Researcher: A glutamate on one helix of the target sits among leucines and a methionine, and the nanobody reaches it from both CDR2 and CDR3. The target is a Uma2 family endonuclease from Chromatiaceae, possibly just one domain of it.

The target sequence: MQWSEVIADTTLADLPYKIEMNEWGKIEMSPATNFHSGLQMEIAVLLRELLKDGKSYAEISIETAKNVKVADVVWASNQFLSQYGLETPYHVAPEICVEVMSPSNTEREMLMKTELYLERGAQEVWICLATGQLRFFTSAGQQTHSPLCPDFPTVIQP

The starting nanobody, numbered sequentially rather than by an antibody scheme: QVQLQESGGGLVQAGDSLRLSCTTSGSTFSDLSMGWFRQAPGEEREFGASISMVDRTNYADSVKGRFTISRDNAKNTVYLQMNSLKAEDTAVYYCAASLGLPNRDSEYYDYWGQGTQVTVSS

How do they fit together?

Modeller: Every structure and binding outcome here is predicted, and none is measured. That glutamate is the target's E115, part of a helical surface from R108 to E119. Beside it lie the target's F137 and a loop from S139 to Q142. The nanobody's CDR1 meets the R108 end, CDR2 covers the area around E115, and CDR3 spans helix and loop. All mutations are in the nanobody.

Researcher: In CDR3, L99 only grazes the target's L111. What does L99S do?

Modeller: Predicted binding is unchanged, and the starting design stays. Serine makes no lasting contact with the target, but the leucine side chain probably contributes little to begin with.

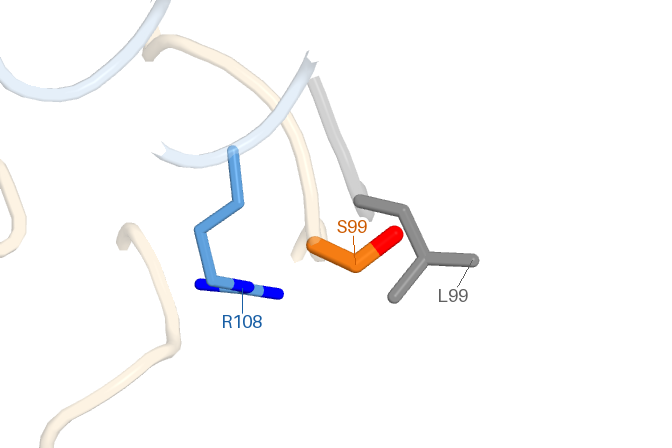
L99S near the target's R108, with the old side chain in gray, the new one in orange and target residues in blue. Each close-up shows one of several predicted models, with close polar atoms joined by dashes; the text counts only contacts that most of the models share.

Researcher: What about V54I+L101I? V54 in CDR2 rests against the target's M112, E115 and L116, and L101 in CDR3 against L111, T114, E115 and F137.

Modeller: Predicted binding is greatly improved, making this the best design so far. I54 keeps the valine's partners and adds the target's E119, while I101 touches the same residues as the leucine. The nanobody's R56 loses contact with E119, and its P102 eases away from E115. Isoleucine may fill these largely hydrophobic patches more snugly, but neither mutation can be credited separately.

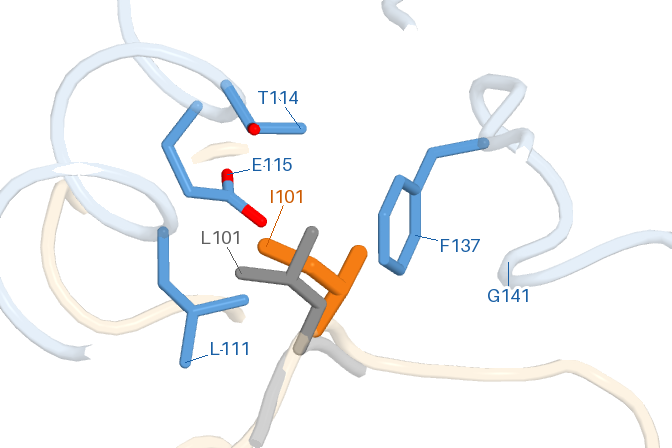
L101I among the target's L111, T114, E115 and F137.

Researcher: In that design, L99 brushes the target's R108 and L111. How does L99P fare?

Modeller: It ranks about the same and is not carried forward. Proline just skims L111. With serine also tolerated, this side chain seems to matter little.

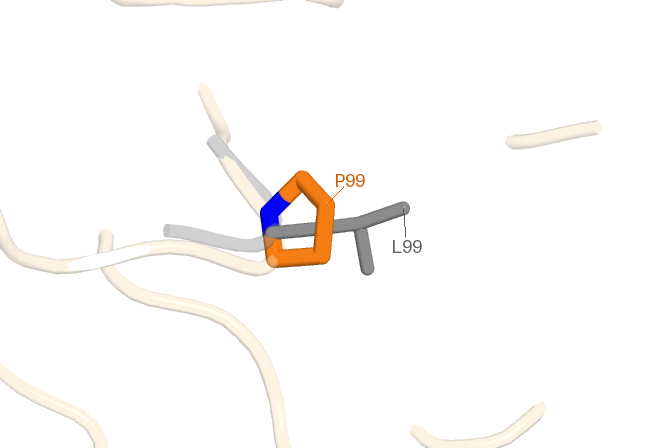
L99P, with no target residue near enough to be drawn.

Researcher: N103 in CDR3 lies against the target's G141. What happens with N103S?

Modeller: The calculation favors it, and it joins the best design so far. S103 forms a hydrogen bond to the backbone of the target's A140. A short polar side chain plausibly suits a loop whose small residues leave its backbone accessible.

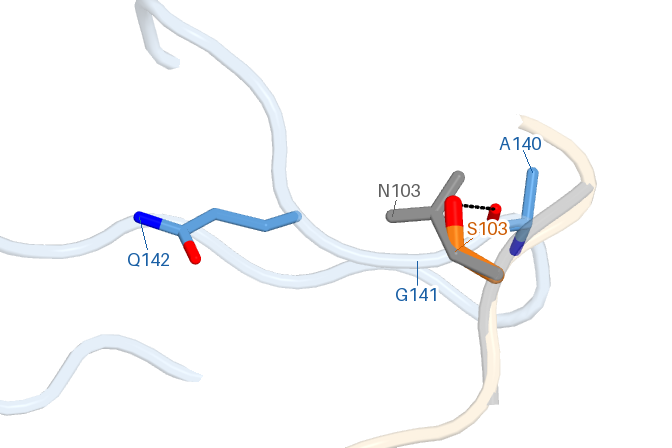
N103S beside the target's A140, G141 and Q142.

Researcher: And R56K+S103N? R56 in CDR2 now makes a salt bridge to the target's E115 and lies along L118 and E119, while S103 has that bond to A140.

Modeller: This variant ranks far worse, with no reliable placement on the target, so there are no new contacts to describe. Restoring N103 recreates an earlier design that docked well, apart from R56K, which points to the lysine. It keeps the charge but probably cannot match the reach and hydrogen bonding of arginine's flat guanidinium group.

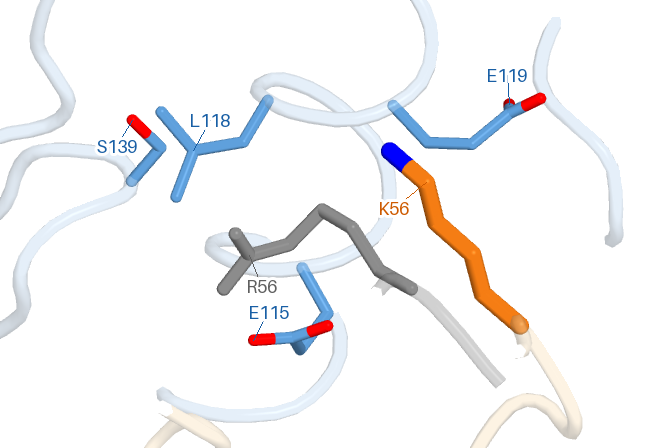
R56K near the target's E115, L118, E119 and S139.

Researcher: R56Y+N58G changes the same arginine, along with N58 in CDR2, which hydrogen-bonds to the backbone of the target's S139. What is the prediction?

Modeller: The pair is predicted to be very harmful, and the pose becomes uncertain. Tyrosine cannot form the salt bridge, and glycine has no side chain to offer S139. Either loss, or both, could be responsible.

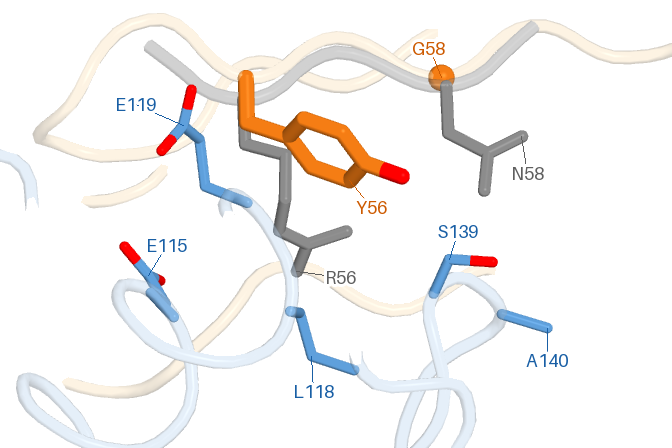
R56Y+N58G facing the target's E115, L118, E119, S139 and A140.

Researcher: G100 in CDR3 has only a faint contact with the target's L111. What of G100V?

Modeller: Predicted binding is reduced, so glycine stays. Valine gets no better hold on L111, and the neighboring I101 trades that residue for the target's G141. The branched side chain may reshape CDR3 and nudge I101 out of position.

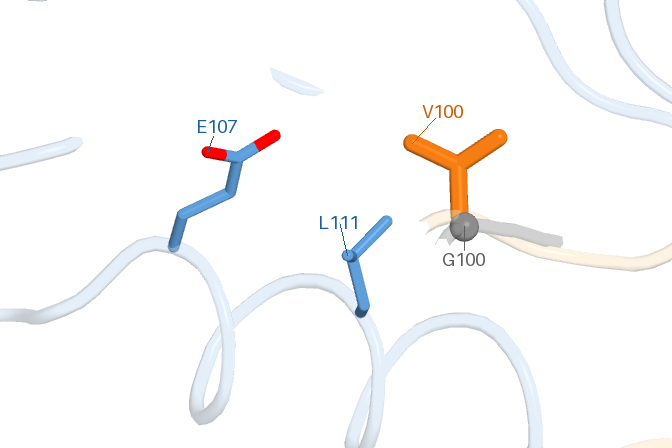
G100V near the target's E107 and L111.

Researcher: How does S103G compare, given the serine's hydrogen bond to the target's A140?

Modeller: It is predicted to destabilize the complex considerably. G103 only brushes A140 and G141, and the hydrogen bond is gone. Asparagine lacks that bond too, so glycine's extra flexibility or lost surface contact may add to the cost.

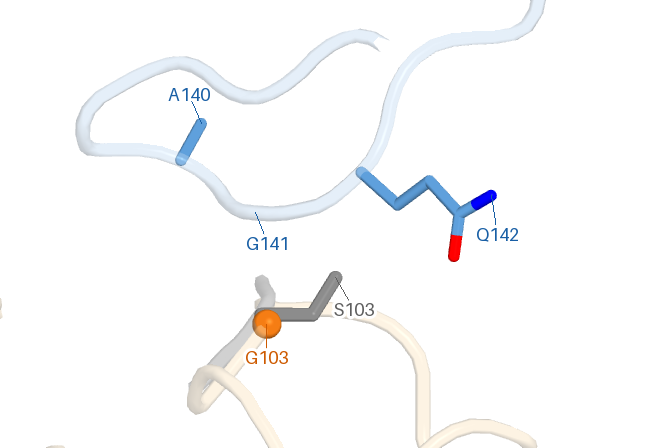
S103G alongside the target's A140, G141 and Q142.

Researcher: Consider I54W+I101P. I54 covers the target's M112, E115, L116 and E119, and I101 covers L111, T114, E115 and F137.

Modeller: The calculation strongly disfavors this variant and finds no dependable binding arrangement. Tryptophan may be too bulky, and proline may bend CDR3 while filling less space, but their effects cannot be separated.

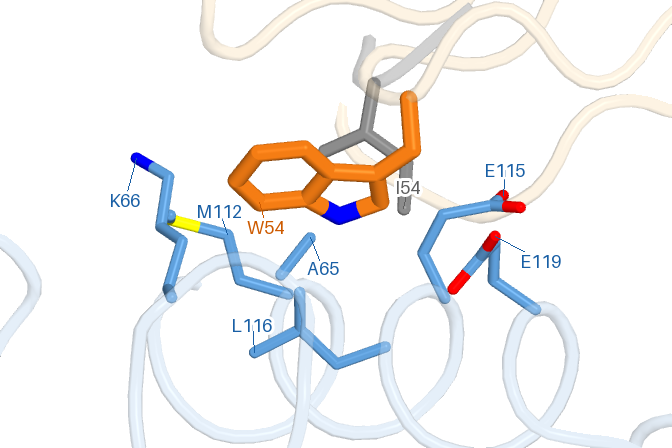
I54W with the target's K66, M112, E115, L116 and E119.

Researcher: M53 in CDR2 leans on the target's M112. What does M53Y give?

Modeller: Predicted binding is sharply reduced. Y53 touches M112 and E115 and hydrogen-bonds to the M112 backbone. Around it, the nanobody's D31, R56 and L99 gain contacts with the target's M112, S139 and R108, respectively, but I54 loses M112 and I101 loses E115. Accommodating the hydroxyl may shift the interface at the expense of both isoleucines.

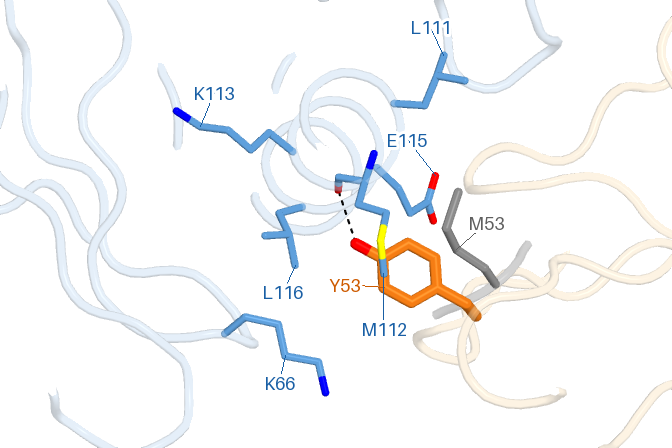
M53Y near the target's L111, M112, E115 and L116.

Researcher: What about I54Y alone, replacing the isoleucine that spans the target's M112, E115, L116 and E119?

Modeller: It ranks much worse, and the model cannot settle on a pose. A large aromatic ring probably does not fit where valine and isoleucine both do.

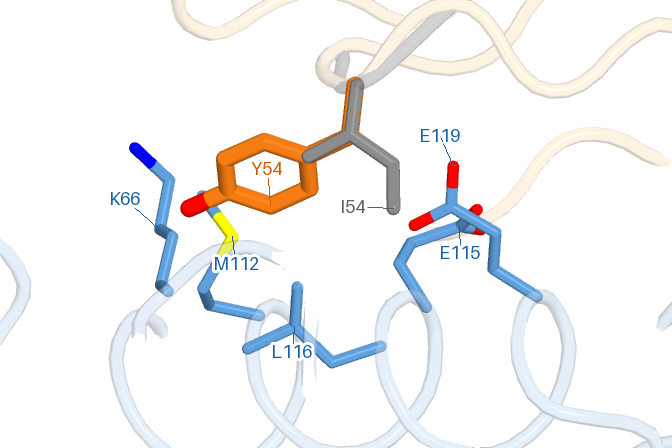
I54Y laid onto the earlier design's pose, near the target's M112, E115, L116 and E119.

Researcher: And M53F, again replacing the methionine against the target's M112?

Modeller: That is predicted to be helpful, and this variant becomes the best design so far. F53 reaches the target's R108, L111, M112 and E115, and the nanobody's L99 gains a backbone hydrogen bond to R108. The ring likely lies across the hydrophobic residues and the carbon stems of the charged ones. Tyrosine differs only by its hydroxyl, which suggests that group is the problem in M53Y.

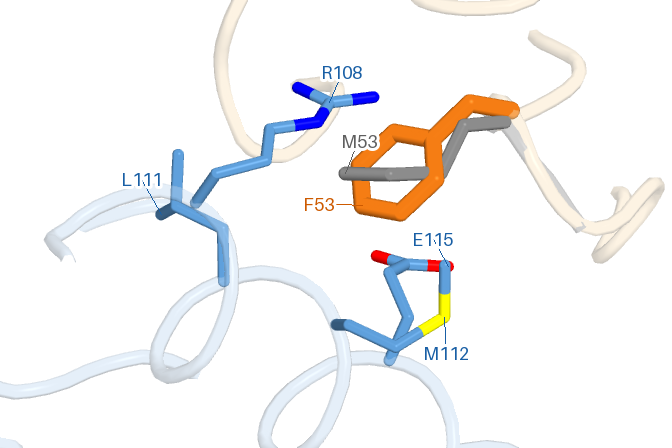
M53F against the target's R108, L111, M112 and E115.

Researcher: R56 still pairs with the target's E115 and lies along L118 and E119. How does R56S do?

Modeller: Predicted binding is greatly reduced, with no trustworthy pose. Serine is short and uncharged, so it presumably replaces neither the salt bridge nor the long side chain's packing.

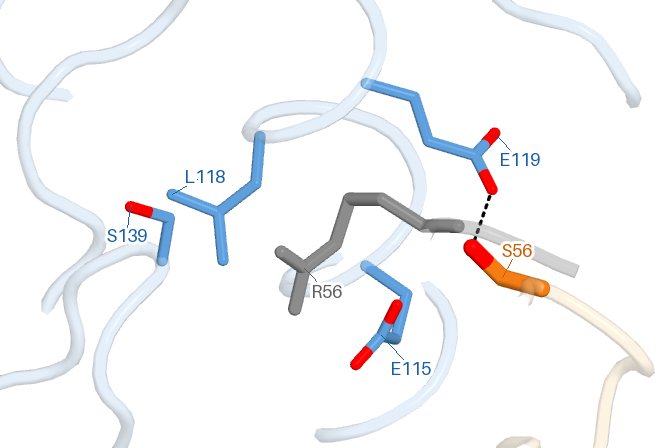
R56S opposite the target's E115, L118, E119 and S139.

Researcher: P102 in CDR3 makes only glancing contact with the target's E115, A140 and G141. What about P102M?

Modeller: It is predicted to be very harmful, leaving the nanobody's placement unresolved. Such light contacts do not explain that. Proline may hold CDR3 in shape for I101 and S103, or methionine may crowd the interface.

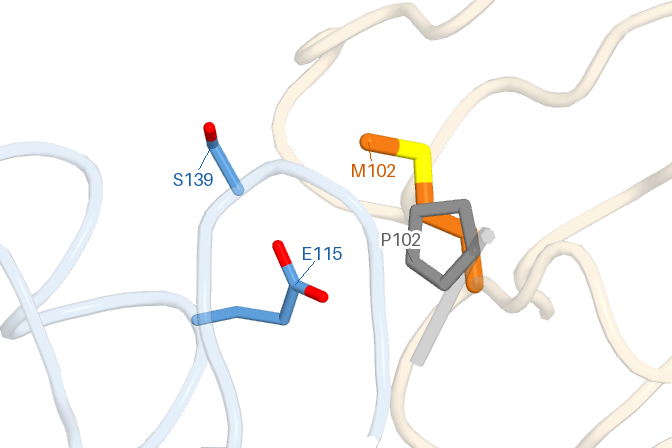
P102M near the target's E115 and S139.

Researcher: What happens with D31L+I101M? D31 in CDR1 lies against the target's R108, with a salt bridge and a backbone hydrogen bond, while I101 meets L111, T114, E115 and F137.

Modeller: The combination is heavily disfavored and yields no convincing complex. Leucine removes the charge pairing, and flexible methionine may fit less well than isoleucine, but the blame cannot be assigned to either alone.

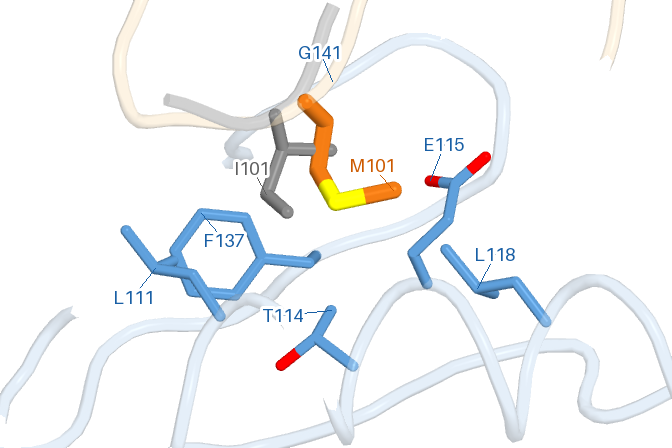
I101M among the target's L111, T114, E115, L118 and F137.

Researcher: Which design is best overall?

Modeller: The one carrying M53F+V54I+L101I+N103S. It ranks far better than the start, and its interface is predicted with confidence.

Its sequence: QVQLQESGGGLVQAGDSLRLSCTTSGSTFSDLSMGWFRQAPGEEREFGASISFIDRTNYADSVKGRFTISRDNAKNTVYLQMNSLKAEDTAVYYCAASLGIPSRDSEYYDYWGQGTQVTVSS

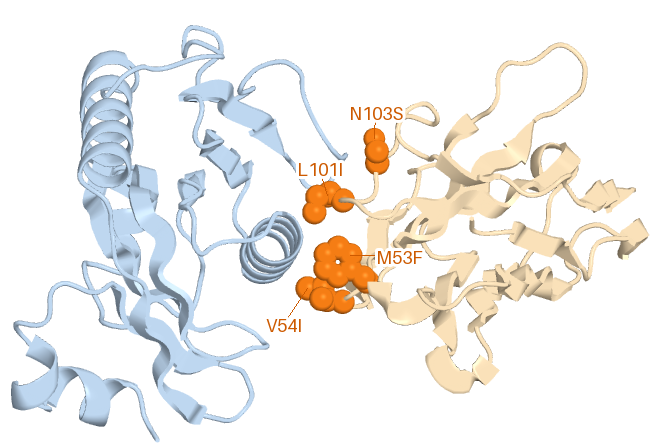
The whole final complex, with the target in pale blue, the nanobody in pale orange and the side chains that differ from the start as orange spheres.

Researcher: So what does this target want from a binder?

Modeller: The predictions favor polar partners for the target's E115, surrounded by well-fitted hydrophobic side chains. On the nanobody, that means arginine at 56 for the salt bridge, with S52 adding a hydrogen bond. Phenylalanine at 53 and isoleucines at 54 and 101, the latter two favored as a pair, cover the helix and the target's F137.

At one edge, the nanobody's D31 pairs with the target's R108. At the other, its N58, S103 and R104 hydrogen-bond to the target's backbone at S139 and A140, and its Y108 rests against Q142. Of these edge residues, only position 103 is varied alone, and serine does best there.

Position 99 tolerates serine or proline, whereas the predictions favor keeping G100 and P102 despite their sparse contacts. They argue against replacing R56, even with lysine, and against tyrosine at 53, a bulky ring at 54 or glycine at 103.